# Designing a minibinder for a folate-pathway kinase

This site poses a problem of mixed chemistry: a binder must cover greasy helical side chains without stranding the polar and charged groups around them. The target is 2-amino-4-hydroxy-6-hydroxymethyldihydropteridine pyrophosphokinase from Idiomarinaceae.

Target sequence: MQKYLCSLGSNLEPETHFPQAQVALKALSDDIRFSRNIPTSPVDMDTNNDFLNALFIIRTPMSANELKQKFNAIEEAMGRDRSDPQRSFKDRTIDIDILGRLEEKPPVPEYLTSLLPDLGLTS

Starting 93-residue binder: DEEELDAEIQRLIFGRDPELEGLITKTRGLKIIFKFHKLAQKKFKRRMKRLKEAGGDDEKVQKKMKKTIRRFQSATRTFLGLVGIFMEMPDNQ

Folding the sequences together gives this model.
Amino acid sequence: MQKYLCSLGSNLEPETHFPQAQVALKALSDDIRFSRNIPTSPVDMDTNNDFLNALFIIRTPMSANELKQKFNAIEEAMGRDRSDPQRSFKDRTIDIDILGRLEEKPPVPEYLTSLLPDLGLTS
Amino acid sequence: DEEELDAEIQRLIFGRDPELEGLITKTRGLKIIFKFHKLAQKKFKRRMKRLKEAGGDDEKVQKKMKKTIRRFQSATRTFLGLVGIFMEMPDNQ
Repeated sequence: MQKYLCSLGSNLEPETHFPQAQVALKALSDDIRFSRNIPTSPVDMDTNNDFLNALFIIRTPMSANELKQKFNAIEEAMGRDRSDPQRSFKDRTIDIDILGRLEEKPPVPEYLTSLLPDLGLTS
Repeated sequence: DEEELDAEIQRLIFGRDPELEGLITKTRGLKIIFKFHKLAQKKFKRRMKRLKEAGGDDEKVQKKMKKTIRRFQSATRTFLGLVGIFMEMPDNQ
């Protein structure tokens, strides 16, 4: 069994897409914990949408490659809004990333480090 | 009802939701995904009703109606994709 530190993000209707992604992620493992969600302003970004971000820890027998394939399938099922050329190509329906194995203390993007205490971690 | 729908969505995003605790099986996952889509459908219908009442012939209102339709079409594609994910799961998982 491996524990992975991961991130979940959305700036396209995140009030709808975040819970849907969480439902799909909880189907992959019975041992998954999410931080609180951080709304962020799209200041200095070419988008009209607010971002919502969270960290999560997932315990799974899957390798990082297998887990990434599962995350990619969820992202593809939820789609990217590539059919709307009037939107910024930075708009993300759902973005799920593996930051690394938890025991290896993977680097965490600065804008997410405030979420680490929610998971019992230190920055 | 619109306020109730918005509050339920806020609770799911910013609060703890008992339906999201524990392992999500195929049947439970489908039930939850259908619930989310039903809420999206109610929100879409209410937004369209308000826009029509605000003056459905106005060009700015028509632009908002087209955006609302496009967003619901996108939500429907997301719903169908997630149904596909859960339909491929074993019945006991």

All structures and binding effects here come from computed models, not measurements. Each trial makes one or two swaps in the parent, the best binder so far, and only a variant that improves on it is carried forward.

## Trial 1: I13R and I24L

Do I13R and I24L make the binder–target association less stable?

Prediction: Yes, far less stable. In the parent, I13 in helix 1 rests on target P19, while loop residue I24 meets target V23 and K26. The variant cannot be placed reliably. Charge may suit the nonpolar proline ring poorly, but either swap could be responsible.

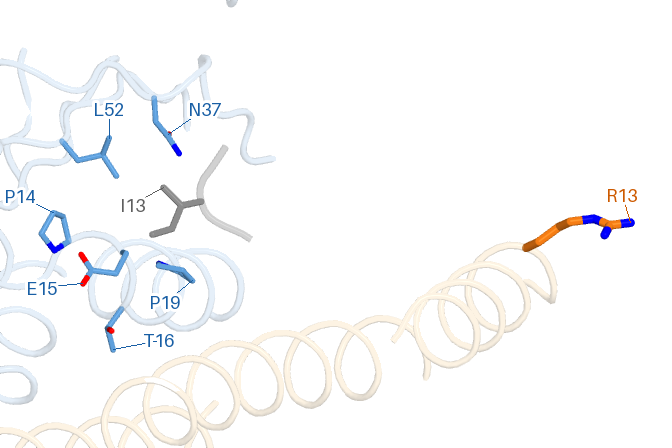
I13R overlaid on the parent's pose near target E15, T16 and P19, with the old side chain gray, the new orange and target residues blue. The close-ups each come from a single predicted structure, whose polar contacts are dashed; the text goes by what most predictions agree on, which may be fewer bonds.

## Trial 2: G81L

Would the G81L variant bind better or worse than the parent?

Prediction: Far worse. G81 in helix 3 just grazes target A77, and with leucine no dependable binding position emerges. Glycine's lack of a side chain may let the helices approach closely.

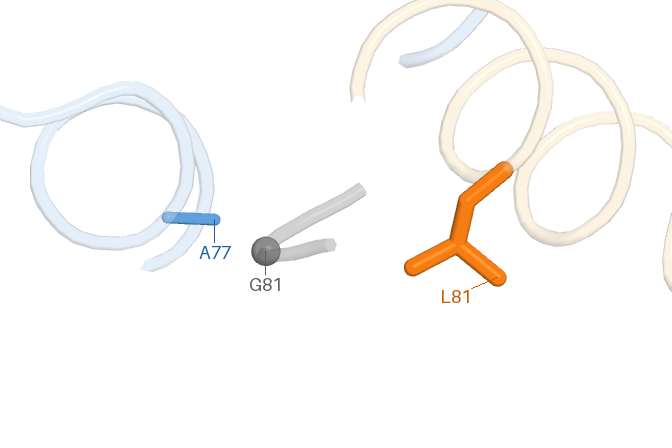
G81L overlaid on the parent's pose beside target A77.

## Trial 3: G22E and I24W

Would ordering G22E with I24W give me a better binder?

Prediction: No, a much worse one. In the parent's loop, G22 has no lasting contact, while I24 lies against target V23 and shares a backbone hydrogen bond with target K26. The variant's placement is uncertain. Tryptophan may be too bulky, or the loop may need glycine's flexibility.

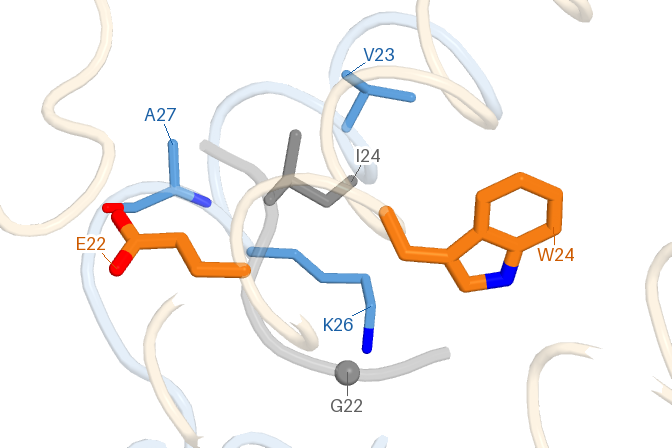
I24W and G22E overlaid on the parent's pose, with target V23, K26 and A27.

## Trial 4: I33M

Up, down or flat: how does I33M affect binding?

Prediction: Up. I33 in helix 2 only brushes target Q20 and V23, whereas methionine settles against that valine, probably because its unbranched chain reaches farther. Binder F36 also gains target V23, and binder T78 hydrogen-bonds to target Q20. This variant becomes the parent.

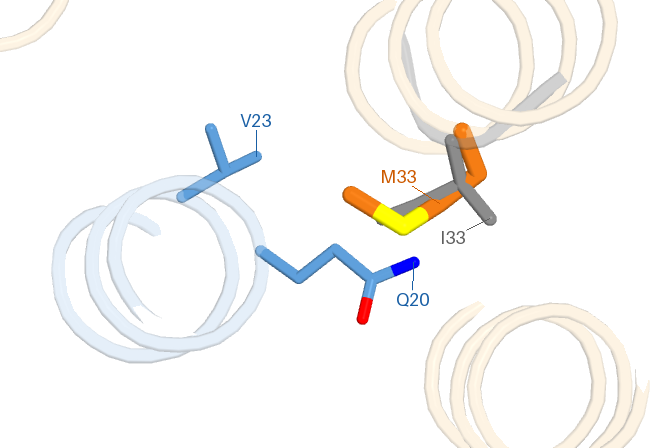
I33M with target Q20 and V23.

## Trial 5: L12F and M33V

Do L12F and M33V make the association less stable?

Prediction: Yes, less stable. In helix 1, phenylalanine loses L12's faint contact with target K26. Valine at 33 falls short of target V23, and the contacts gained by binder F36 and T78 vanish. This fits a need for reach at 33, though neither swap is isolated.

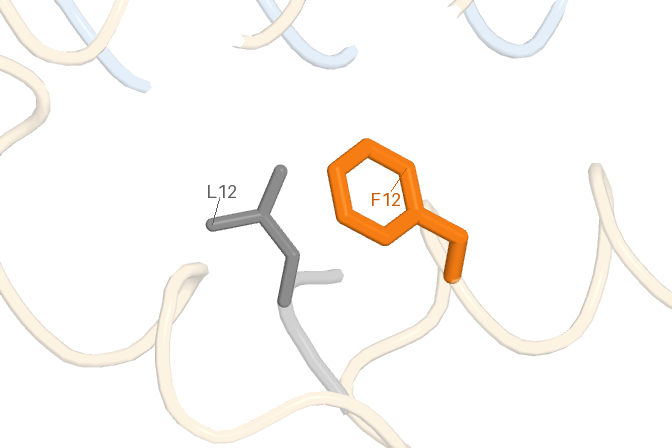
L12F, with the parent overlaid on the variant's pose and no target residue close enough to draw.

## Trial 6: L82W

Would the L82W variant bind better or worse than the parent?

Prediction: Far worse. L82 in helix 3 sits against target Q20 and M78. Tryptophan adds target A21, A24, I74 and A77 and a hydrogen bond to Q20. However, binder F36 loses target V23, and binder T78 loses target H17 and Q20. The large ring seems to gain contacts at the expense of the surrounding fit.

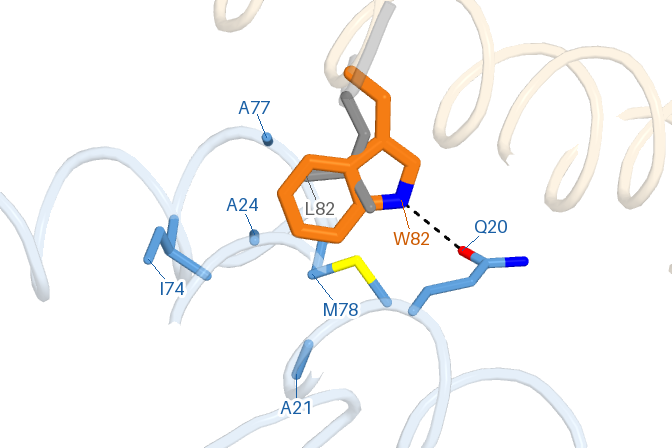
L82W among target Q20, A21, A24, I74, A77 and M78.

## Trial 7: I13Q

Would ordering I13Q give me a better binder?

Prediction: No, a much worse one. The parent's I13 nestles among target P19, Q22 and F34, while the variant finds no convincing placement. A polar amide is probably a poor partner for the proline and phenyl rings.

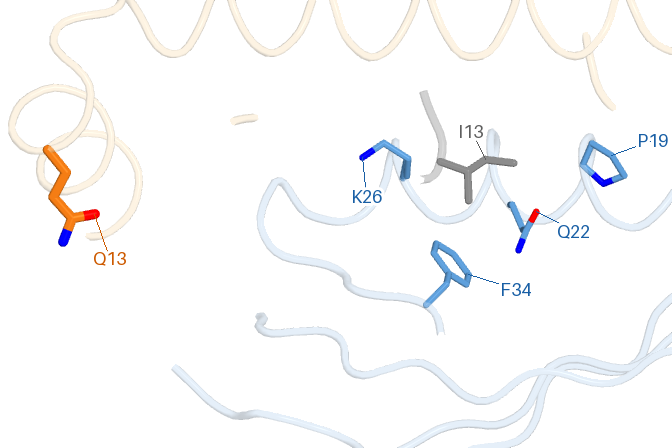
I13Q overlaid on the parent's pose, with target P19, Q22, K26 and F34.

## Trial 8: F14L and F86V

Up, down or flat: how do F14L and F86V affect binding?

Prediction: Sharply down. F86 in helix 3 covers target V23 and A27, which valine fails to hold. The binder shifts, and position 14 in helix 1 trades glancing contacts with target F34 and S35 for one with N37. Lost hydrophobic coverage at 86 is a plausible cause, though F14L may contribute.

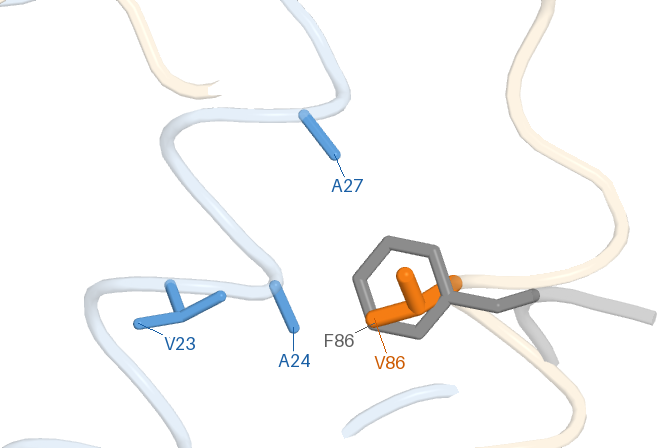
F86V with target V23, A24 and A27.

## Trial 9: L12Y

Does L12Y make the association less stable?

Prediction: Yes, less stable. Where leucine skims target K26, tyrosine presses against target V23 and K26 and makes a backbone hydrogen bond to the latter. But the binder shifts, its L23 and I24 lose contacts, and its E21 nears target D30. Lost packing and like-charge repulsion may outweigh the gain.

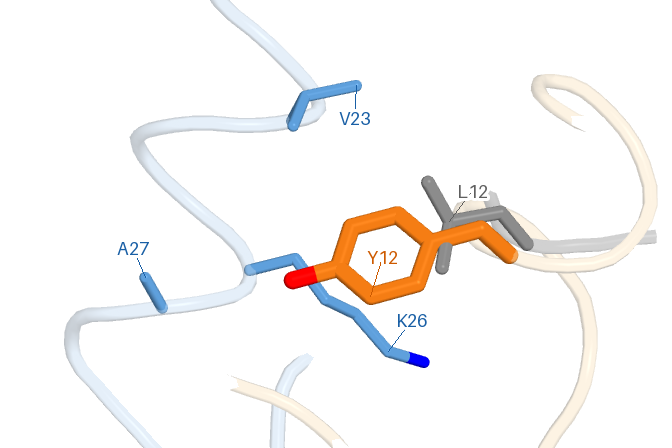
L12Y with target V23, K26 and A27.

## Trial 10: S74R and G84K

Would the variant with S74R and G84K bind better or worse than the parent?

Prediction: Better. In helix 3, S74 hardly reaches target H17. Arginine lies along target L12, E13, H17 and T93 and forms a salt bridge with the glutamate, while binder T78 gains a hydrogen bond to target H17. Position 84 has no lasting contact either way, so arginine is the likelier, though unproven, contributor. Both swaps carry forward.

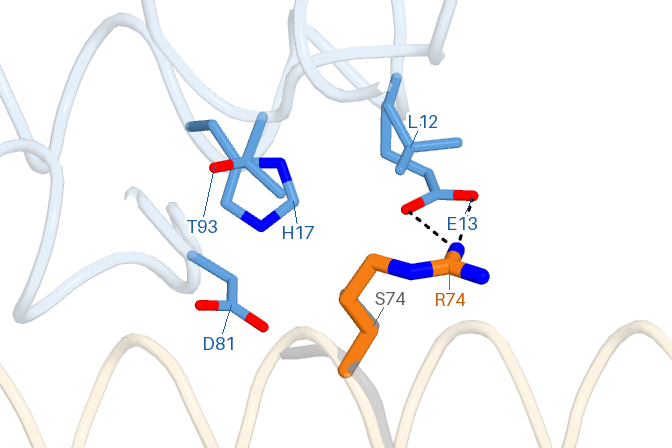
S74R with target L12, E13, H17, D81 and T93.

## Trial 11: I32L and K67R

Would ordering I32L with K67R give me a better binder?

Prediction: No, a roughly equivalent one. Position 32 in helix 2 still meets target V23, and position 67 in helix 3 remains unengaged. Binder K43 gains a salt bridge to target E15, perhaps offsetting binder I24's lost contacts with target V23 and K26. Neither swap is kept.

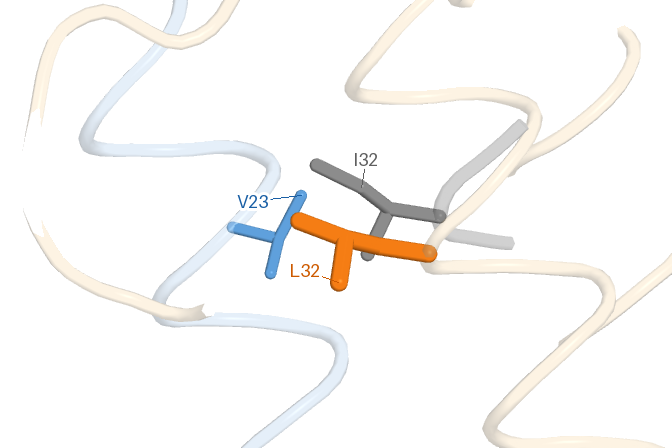
I32L beside target V23.

## Trial 12: G81W

Up, down or flat: how does G81W affect binding?

Prediction: Sharply down. Glycine's light touch on target A77 disappears, and the binder sits differently, with tryptophan unengaged. Like G81L, this suggests there is little room here.

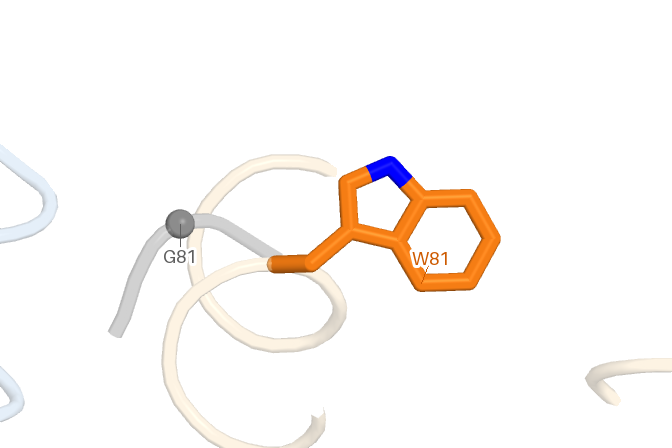
G81W, with the parent overlaid on the variant's pose and no target residue close enough to draw.

## Trial 13: F36Y and R74S

Do F36Y and R74S make the association less stable?

Prediction: Yes, far less stable. Serine gives up R74's contacts, including the salt bridge to target E13. In helix 2, tyrosine keeps target P19 and V23 but loses Q20, and the binder shifts. Removing the charge pair may be the main cost, but the swaps are not separated.

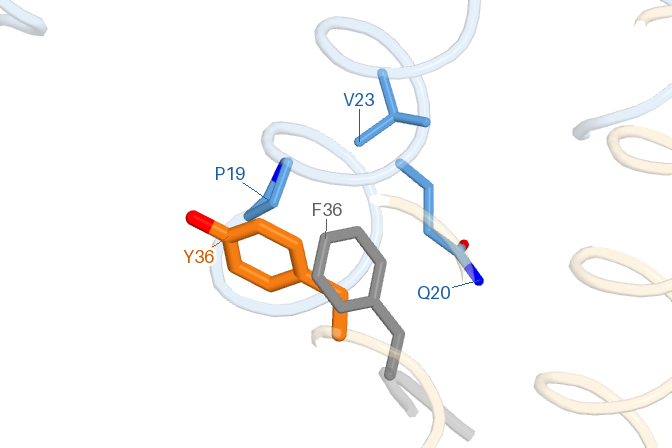
F36Y with target P19, Q20 and V23.

## Trial 14: R71Y and T78V

Would the variant with R71Y and T78V bind better or worse than the parent?

Prediction: Far worse. In helix 3, T78 hydrogen-bonds to target H17 and Q20. Valine still touches target M78 but has no hydroxyl for those bonds. Tyrosine retains little of R71's contact with target E13, and the binder shifts. Either loss could matter along this polar edge.

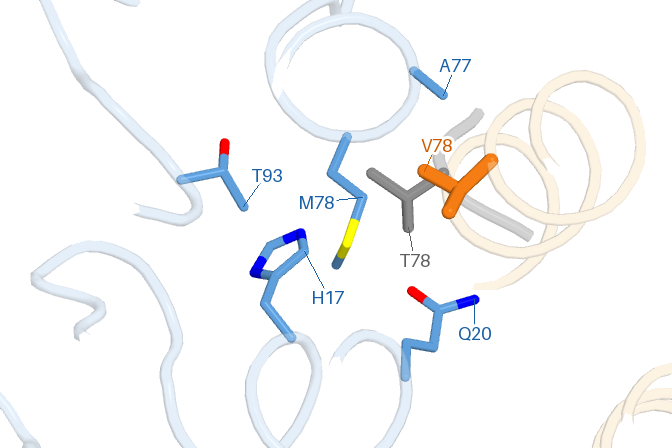
T78V with target H17, Q20, A77, M78 and T93.

## Trial 15: I32L and F36Y

Would ordering I32L with F36Y give me a better binder?

Prediction: Yes, a better one. Leucine extends position 32's contact from target V23 to K26 and A27 as well, and tyrosine preserves the ring's contacts with target P19, Q20 and V23. The binder's loop loses some packing, but its G15 and G22 gain backbone hydrogen bonds to target K26 and D30, respectively. Neither swap's earlier pairing improves on its parent, so context appears to matter. Both carry forward.

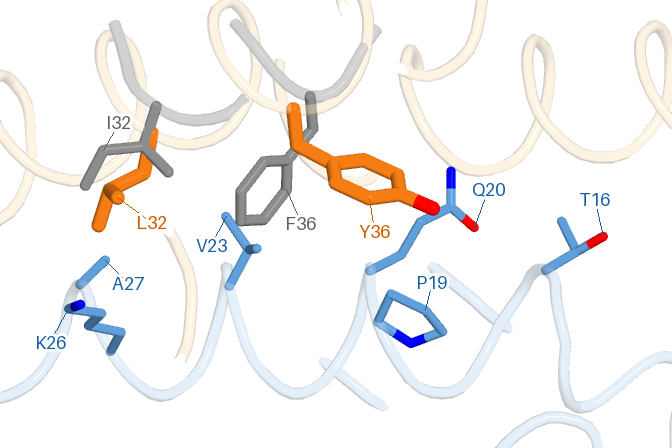
F36Y and I32L near target P19, Q20, V23, K26 and A27, with the parent overlaid on the variant's pose.

## Trial 16: R28L

Up, down or flat: how does R28L affect binding?

Prediction: Down. R28 in helix 2 hydrogen-bonds to the backbone of target K26 and S29 and forms a salt bridge with target D30. Leucine can do neither and loses contact as the binder shifts, suggesting that arginine anchors this end.

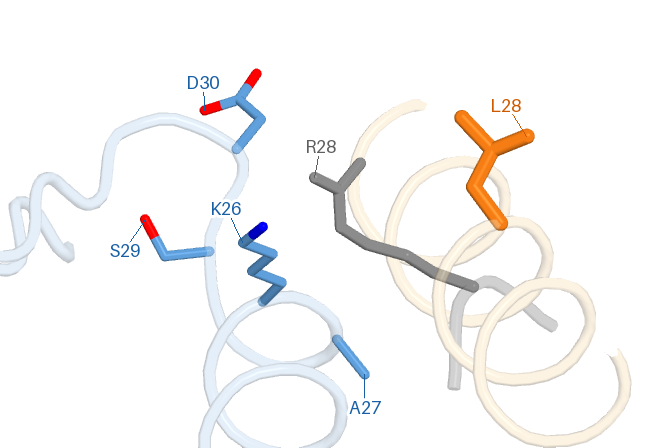
R28L with target K26, A27, S29 and D30.

## Trial 17: G22R and R28K

Do G22R and R28K make the association less stable?

Prediction: Yes, far less stable. Arginine at 22 loses glycine's backbone hydrogen bond to target D30. Lysine keeps R28's charge but none of its contacts. Arginine's branched hydrogen-bonding head may be needed at 28, although the loop swap could also disturb the fit.

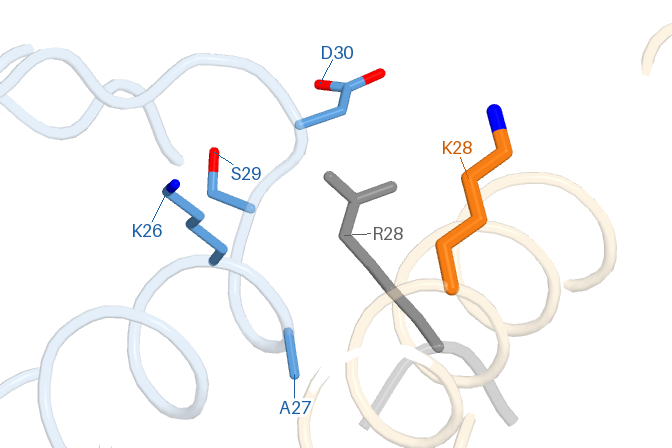
R28K with target K26, A27, S29 and D30.

## Trial 18: L20Y and F79H

Would the variant with L20Y and F79H bind better or worse than the parent?

Prediction: Worse. Loop position 20 grazes target K26 instead of D30, and position 79 in helix 3 loses a faint contact with target Q20. These marginal contacts explain little. The effect may be indirect, since binder I13 and G15 lose backbone hydrogen bonds to target K26.

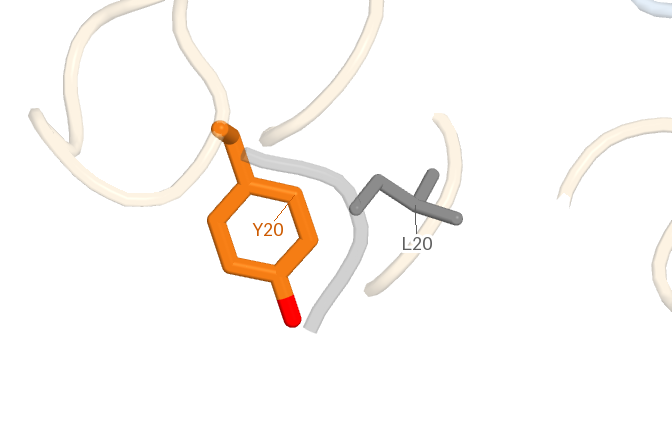
L20Y, with the parent overlaid on the variant's pose and no target residue close enough to draw.

## Trial 19: I13S and R28Y

Would ordering I13S with R28Y give me a better binder?

Prediction: No, a worse one. Serine abandons I13's contacts with target P19, Q22 and F34, tyrosine loses R28's network around target D30, and the binder shifts. Lost nonpolar bulk and lost charge probably both contribute.

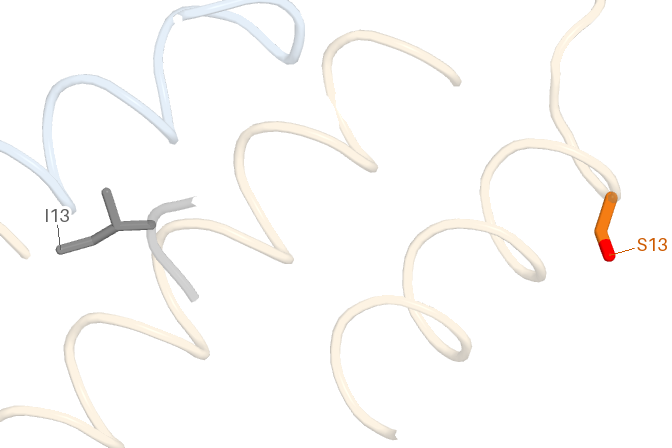
I13S, with the parent overlaid on the variant's pose and no target residue close enough to draw.

## What this target wants from a binder

The best design comes from trial 15 and carries I32L, I33M, F36Y, S74R and G84K. It is predicted to bind far better than the start, with a confidently modelled interface.

Final sequence: DEEELDAEIQRLIFGRDPELEGLITKTRGLKLMFKYHKLAQKKFKRRMKRLKEAGGDDEKVQKKMKKTIRRFQRATRTFLGLVKIFMEMPDNQ

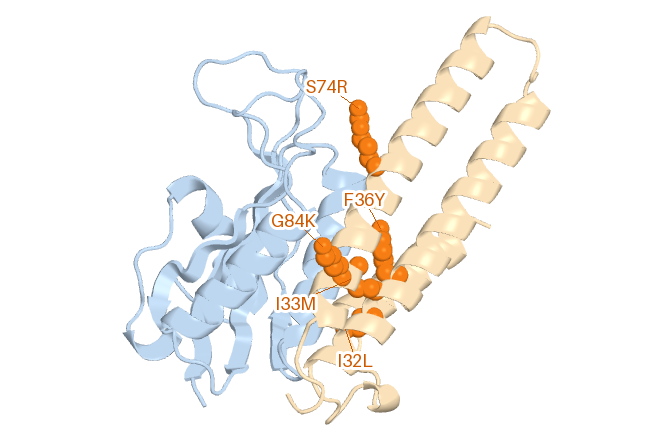
The final complex, with the target pale blue, the binder pale orange and side chains that differ from the start as orange spheres.

The predictions favor a closely fitted hydrophobic center. Binder I13 covers target P19 and F34. Leucine at 32, flexible methionine at 33 and an aromatic ring at 36 line the target helix from P19 to A27. Binder L82, I85 and F86 together cover target A24, A27, I74, A77 and M78.

At the rim, they favor arginine at binder positions 28 and 74, facing target D30 and E13, and threonine at 78 beside target H17. Backbone hydrogen bonds to target K26 and D30 complete the interface. Several of these preferences rest on paired swaps and remain tentative.

The predictions disfavor polar residues at binder position 13, aromatic rings at 12, bulk at 81, tryptophan at 82 and, less certainly, smaller side chains at 33 or 86 and replacement of G22. Extra contacts at one position are not expected to help when they cost the fit elsewhere.